Biochemist: The target is an ArsR-type helix-turn-helix domain protein from the Terrabacteria group, possibly one domain of a longer chain.

Target sequence: MNQSYLDSNNMGKTTRFLNGLSDPMRLQILSILGKKGRMNVGEISSNFKISRPAISHHLRILKDAGIVQYEKTGQEVYYWMDQDYIVYHLRNLANEMSSFSK

Starting minibinder, 84 residues: MEEMVEKLREILKALAEGVEDPMAKQVLQIFVGLLEIFEDEDRLEKLLEAILEVLEKVFPDSEEGKEAIEVVKEILEKIREENS

In silico complex, binder last:
């Protein structure tokens, strides 16, 4: 009975991770970050037609999911993709999913 | 190399279309997306190792799953030969 807490905590992180990667715009943002590295919101938004607040919203979702890292320098917030975390979480997912397969 | 990765993406799309479990389908769709954006061979190797682990543990018996496993192993072998 007492093991549900850890499973519930992992499922919350897993859901956030999967949802973070399940949007075409967020994948395009990650593609730019993978190609160009560390960028602030203005630099990222210059690559897309959607508004800067919409880009900021997507970055917040990616940040909260751990998919991007960020650093505040002065008035700017810079982002970059955490590819190691993405791979790490996918491997943990293999173990979680094998317990559900039929 | 690019051709083999594209082949893998198509197999994973087909596998995802046949999967009923929503989480499993979502994971396969994420693999397809990530294969488009991981360009560095070192990080592609690590991604493929993660994909292989999921395929072997979750989809070992389906025809598309078996096919995907074979293609992933071929790509990994090629990357490792070029780096050895």
């Amino acid at each position: 009975m007492n093991q549900s807490y850890l499973d519930s905590n992992n499922m919350g992180k897993t859901t956030r991770f999967l949802n973070g990667l399940s949007d075409p715009m967020r994948l395009q943002i990650l593609s730019i970050l993978g190609k160009k590295g560390r960028m602030n919101v203005g630099e990222i938004s210059s690559n897309f037609k959607i508004s800067r607040p919409a880009i900021s919203h997507h970055l917040r979702i990616l940040k909260d999911a751990g998919i991007v890292q960020y650093e505040k320098t002065g008035q700017e917030v810079y982002y970059w993709m955490d590819q190691d975390y993405i791979v790490y979480h996918l491997r943990n997912l293999a173990n979680e999913m094998s317990s559900f397969s039929k | 190399m690019e051709e083999m990765v594209e082949k893998l993406r198509e197999i994973l799309k087909a596998l995802a279309e046949g999967v009923e479990d929503p989480m499993a389908k979502q994971v396969l769709q994420i693999f397809v997306g990530l294969l488009e954006i991981f360009e560095d061979e070192d990080r592609l190797e690590k991604l493929l190792e993660a994909i292989l682990e999921v395929l072997e543990k979750v989809f070992p018996d389906s025809e598309e799953g078996k096919e995907a496993i074979e293609v992933v192993k071929e790509i990994l072998e090629k990357i490792r030969e070029e780096n050895s």

What is the site like?

Structural biologist: It is mostly helical. The binder's second helix lies against target L18, L21 and L30, while its third follows the target from Q83 to M97. The structures are computed, and every effect on binding comes from calculation rather than experiment. Each variant is compared with the best design so far, the parent sequence.

Biochemist: Would a variant with G to L at position 33 and K to Y at 57 outcompete the parent sequence?

Structural biologist: No, it is predicted to lose badly. Binder L33 gains packing on target L27, but Y57 gives up lysine's contact with target A94 and hydrogen bond to N95, resting on S98 instead. Binder Q26 also loses its hydrogen bond to target N19. Either edit could be responsible.

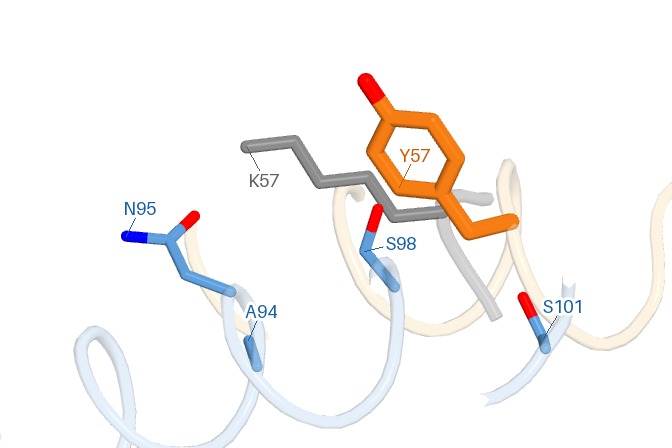
K to Y at 57 near target A94, N95 and S98, with the old side chain gray, the new one orange and target residues blue. Throughout, dashed lines are the polar contacts of just the one model drawn; the description keeps to bonds found in a majority of the models.

Biochemist: Consider E to K at position 49 with E to D at 53. Does that raise, lower or preserve binding?

Structural biologist: It preserves predicted binding. Both glutamates form salt bridges with target R91. K49 gives one up, but D53 keeps the other, and binder K46 gains one with target D84, which may compensate.

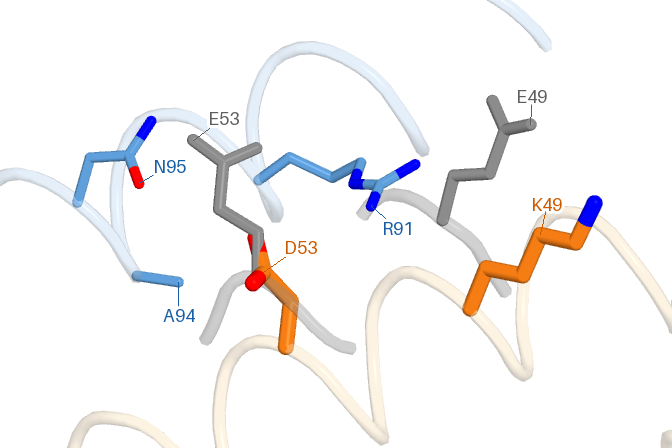
E to K at 49 and E to D at 53, with target R91, A94 and N95.

Biochemist: If we swap in M to S at position 23 and I to F at 37, does the binder hold on differently?

Structural biologist: Yes, its modelled hold is far weaker. S23 trades glancing contacts with target M11, L18 and M97 for L6. F37 reaches target L27 and Q28 and adds a backbone hydrogen bond to S31, but leaves L30. Losing that hydrophobic contact may outweigh the gains.

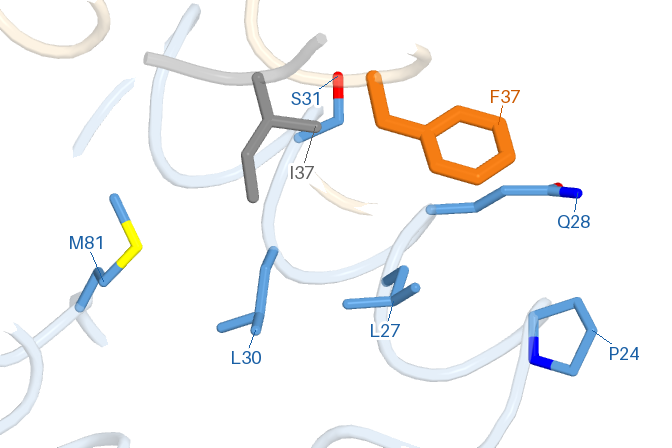
I to F at 37, with target L27, Q28, L30 and S31.

Biochemist: Would F to T at position 38 with K to F at 57 beat the parent sequence?

Structural biologist: Plausibly not; the predictions are evenly matched. T38 drops the contact with target Q83, and F57 moves from target A94 and N95 to S98. The contacts don't explain why these losses are tolerated.

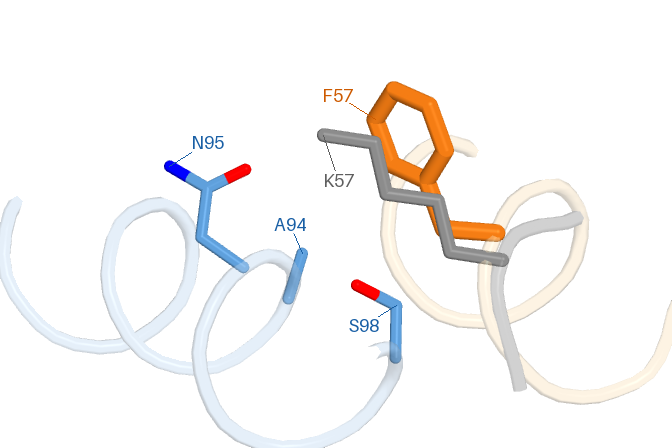
K to F at 57, with target A94, N95 and S98.

Biochemist: What do V to A at position 54 and K to M at 57 do to binding?

Structural biologist: They lower it sharply in the prediction. A54 still touches target A94, with less hydrophobic bulk. M57 lies along target A94, N95 and S98 but lacks lysine's hydrogen-bonding amine. Binder V27 and L34 also lose target L93 and I86, though that happens in the preceding variant too.

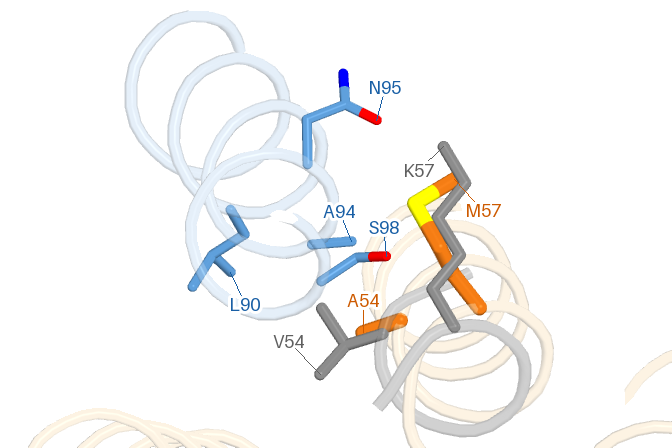
V to A at 54 and K to M at 57, with target L90, A94, N95 and S98.

Biochemist: Does the grip change with F to Y at position 38 and E to Q at 39?

Structural biologist: Not really; it is expected to stay about the same. Y38 extends from target Q83 to M81 and V87 and hydrogen-bonds to the Q83 backbone. Neutral Q39 loses the salt bridge with target K35, so the effects may cancel.

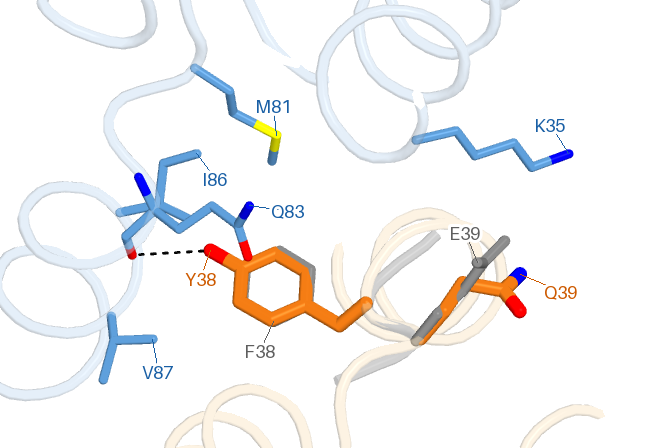
F to Y at 38 and E to Q at 39, with target K35, M81, Q83 and V87.

Biochemist: Would E to Q at position 10 with R to K at 43 outcompete the parent sequence?

Structural biologist: Yes, the prediction says it would. K43 stays against target Q83 and exchanges arginine's hydrogen bond there for a salt bridge with target D84. Position 10 has no steady target contact either way, so the charge pair is the likelier cause, though it isn't isolated. Both edits enter the parent sequence.

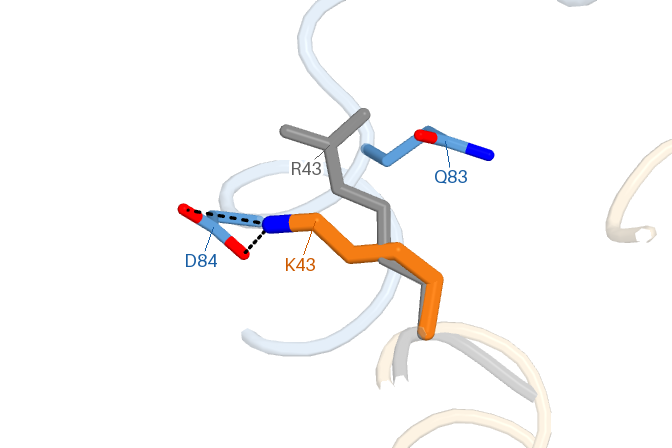
R to K at 43, with target Q83 and D84.

Biochemist: Consider F to W at position 38 with V to L at 54. Which way does binding go?

Structural biologist: Down, as computed. In the new parent sequence, F38 covers target Q83, I86 and V87, whereas W38 keeps only Q83. Binder L34 also loses target L21 and I86. L54 adds target M97 to A94, but the bulky indole's apparently poor fit may cost more.

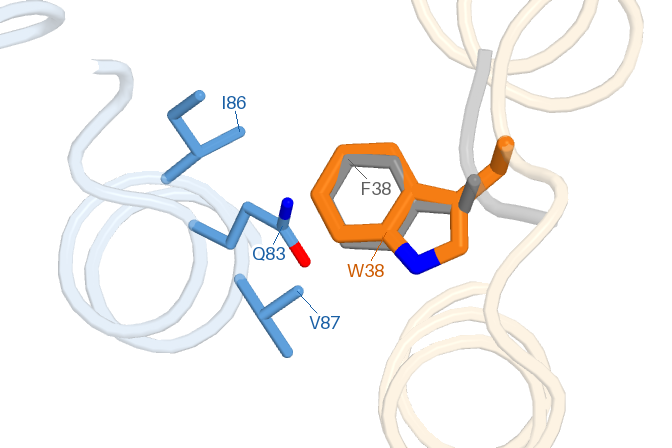
F to W at 38, with target Q83, I86 and V87.

Biochemist: If we swap in I to M at position 37 and E to G at 39, does the hold change?

Structural biologist: Yes, it is predicted to weaken greatly. I37 sits on target L27, L30, S31 and M81; methionine misses L27. G39 removes a faint contact with target K35, and binder K43 loses its salt bridge to target D84. Glycine may loosen the loop preceding the third helix.

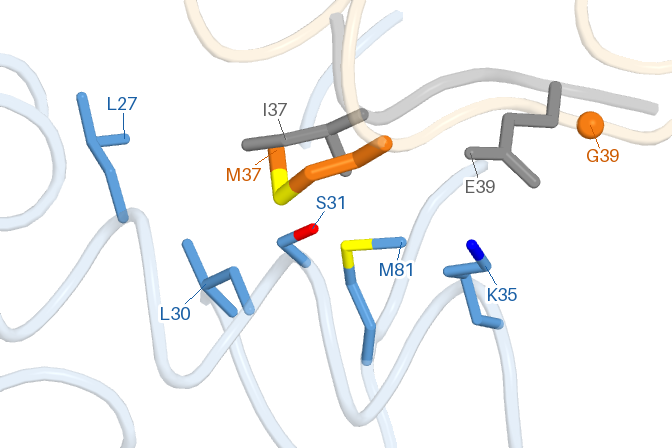
I to M at 37 and E to G at 39, with target L27, L30, S31, K35 and M81.

Biochemist: Would M to L at position 23 with V to F at 58 win out?

Structural biologist: Plausibly not; they come out level in the model. L23 exchanges target L18 for Y5 and M97, while F58 spreads from target M97 to A94 and S98. The added contact brings no evident net benefit.

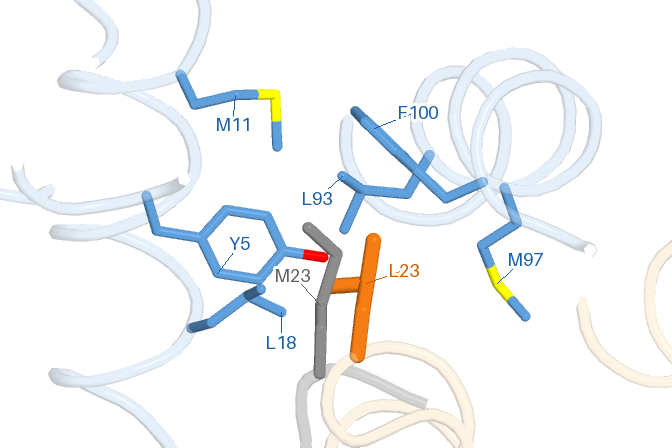
M to L at 23, with target Y5, L18 and M97.

Biochemist: Take L to T at position 34 with F to M at 38. Is binding raised, lowered or preserved?

Structural biologist: Predicted binding is lowered. M38 keeps phenylalanine's partners, but T34 leaves target L21 and I86 for L90. A small polar side chain probably suits that greasy patch poorly. Binder Q26 also loses its hydrogen bond to target N19.

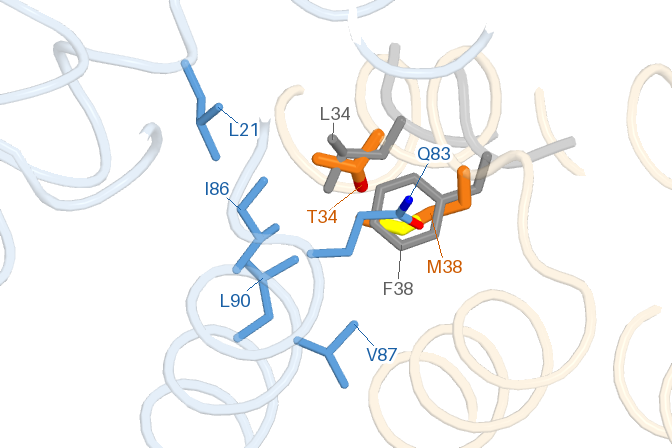
L to T at 34 and F to M at 38, with target L21, Q83, I86, V87 and L90.

Biochemist: Does the binder hold differently with L to I at position 34 and K to A at 57?

Structural biologist: Yes, its computed hold is much poorer. I34 only grazes target L21 and I86, perhaps because its branching shortens its reach. A57 touches target S98 but loses A94 and the hydrogen bond to N95.

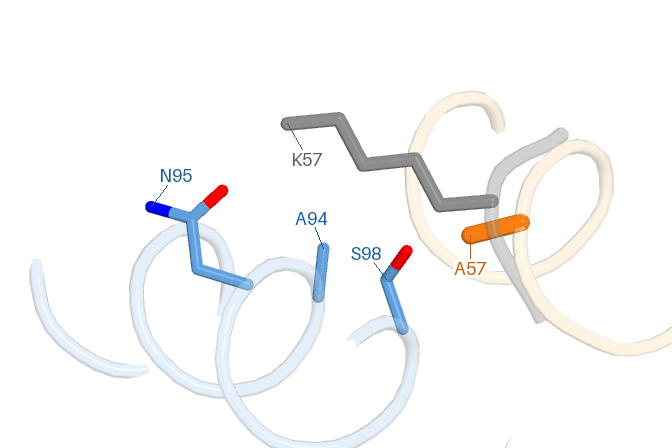
K to A at 57, with target A94, N95 and S98.

Biochemist: Would K back to R at position 43, with K to L at 57, outcompete the parent sequence?

Structural biologist: No, it is expected to lose heavily. R43 keeps target Q83 and the D84 salt bridge, so that pairing doesn't require lysine. Suspicion falls more on L57, which abandons target A94 and N95 for S98, although phenylalanine's similar shift is tolerated in an earlier variant.

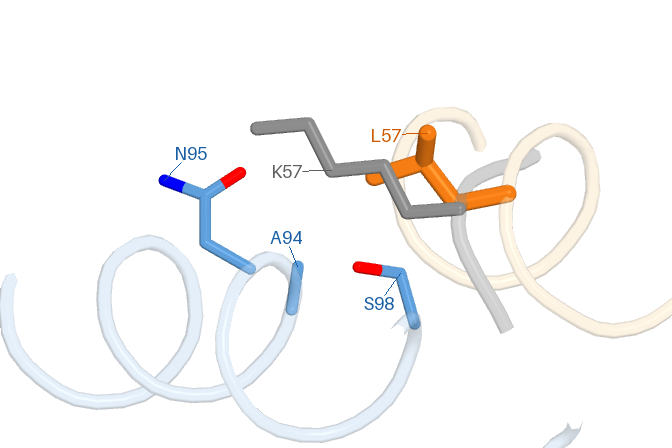
K to L at 57, with target A94, N95 and S98.

Biochemist: Consider Q to N at position 26 with E to T at 39. What happens to binding?

Structural biologist: It falls in the prediction. Q26 lies against target L18 and hydrogen-bonds to its backbone, to N19 and to S22. Asparagine, a methylene shorter, keeps only S22, which suggests that reach matters. T39 also loses the light contact with target K35.

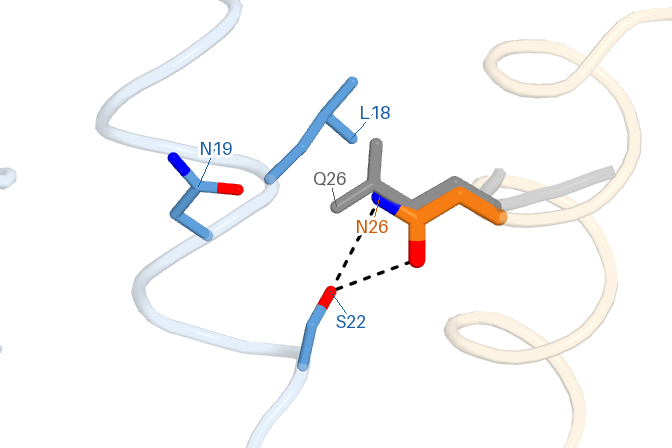
Q to N at 26, with target L18, N19 and S22.

Biochemist: If we swap in V to F at position 54 and L to I at 76, is the hold any different?

Structural biologist: Yes, it is predicted to hold on better, and both edits join the parent sequence. F54 spans target A94 and M97, where valine reaches only A94. Position 76 has no steady target contact, so the ring is the likelier contributor, even as binder V27 and L34 shed hydrophobic contacts. Leucine at 54 reaches the same pair in a weaker variant, so shape or the accompanying edit may decide.

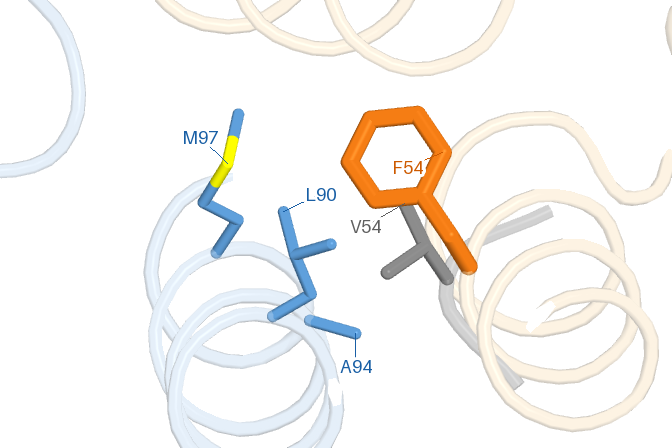
V to F at 54, with target L90, A94 and M97.

Biochemist: Would I to M at position 37 with F to L at 38 beat that parent sequence?

Structural biologist: No, the model puts it far behind. M37 loses target L27 and M81, while L38 loses target I86 and V87 and just brushes Q83. Thinning two neighboring hydrophobic contacts together probably explains the drop.

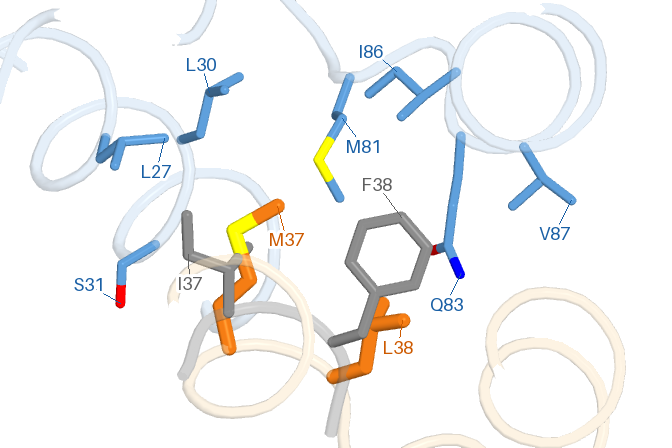
I to M at 37 and F to L at 38, with target L27, M81, Q83, I86 and V87.

Biochemist: And E to M at position 41 with V to F at 58: higher, lower or the same?

Structural biologist: Lower, as predicted binding goes. Position 41 makes no steady target contact. F58 settles on target A94 and M97, which valine only skims, but binder F54 loses A94. The two rings may compete for one patch, which would fit F58 being tolerated alongside V54.

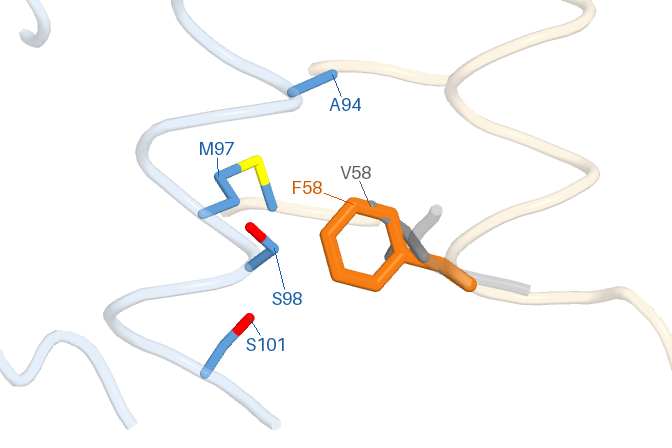
V to F at 58, with target A94, M97 and S98.

Biochemist: Which design is best overall?

Structural biologist: The one carrying E to Q at position 10, R to K at 43, V to F at 54 and L to I at 76. It is predicted to bind far better than the start, with a confidently modelled interface.

Final sequence: MEEMVEKLRQILKALAEGVEDPMAKQVLQIFVGLLEIFEDEDKLEKLLEAILEFLEKVFPDSEEGKEAIEVVKEIIEKIREENS

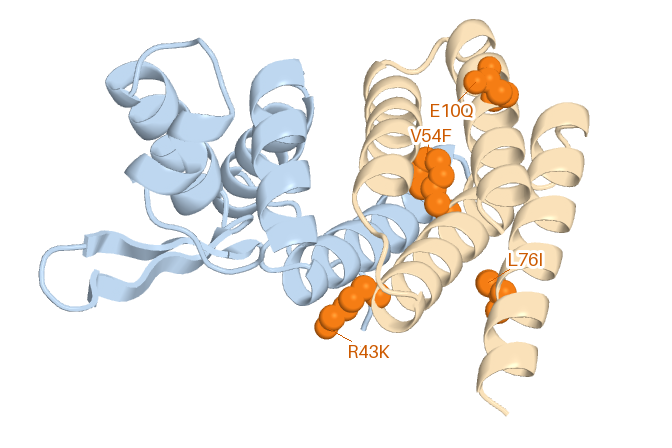
The final complex, with the target pale blue, the binder pale orange and side chains that differ from the start as orange spheres.

Biochemist: What does this target want from a binder?

Structural biologist: The edits come in pairs, so each preference is an inference. The predictions favor a hydrophobic face: binder I30 on target L18 and L21, F31 on L90, I37 on L27, L30 and M81, and F54 on A94 and M97. Binder F38 suits target I86 and V87, though tyrosine and threonine are tolerated in the starting design.

Around that face, they favor binder Q26 reaching target N19 and S22, K43 pairing with D84, an acidic residue at 53 facing R91, and K57 hydrogen-bonding to N95. They argue against shortening 26, replacing L34 or I37, putting glycine at 39, or crowding F54 with another ring at 58. Keeping lysine at 57 looks safest, since among its replacements only phenylalanine appears in a variant that preserves predicted binding.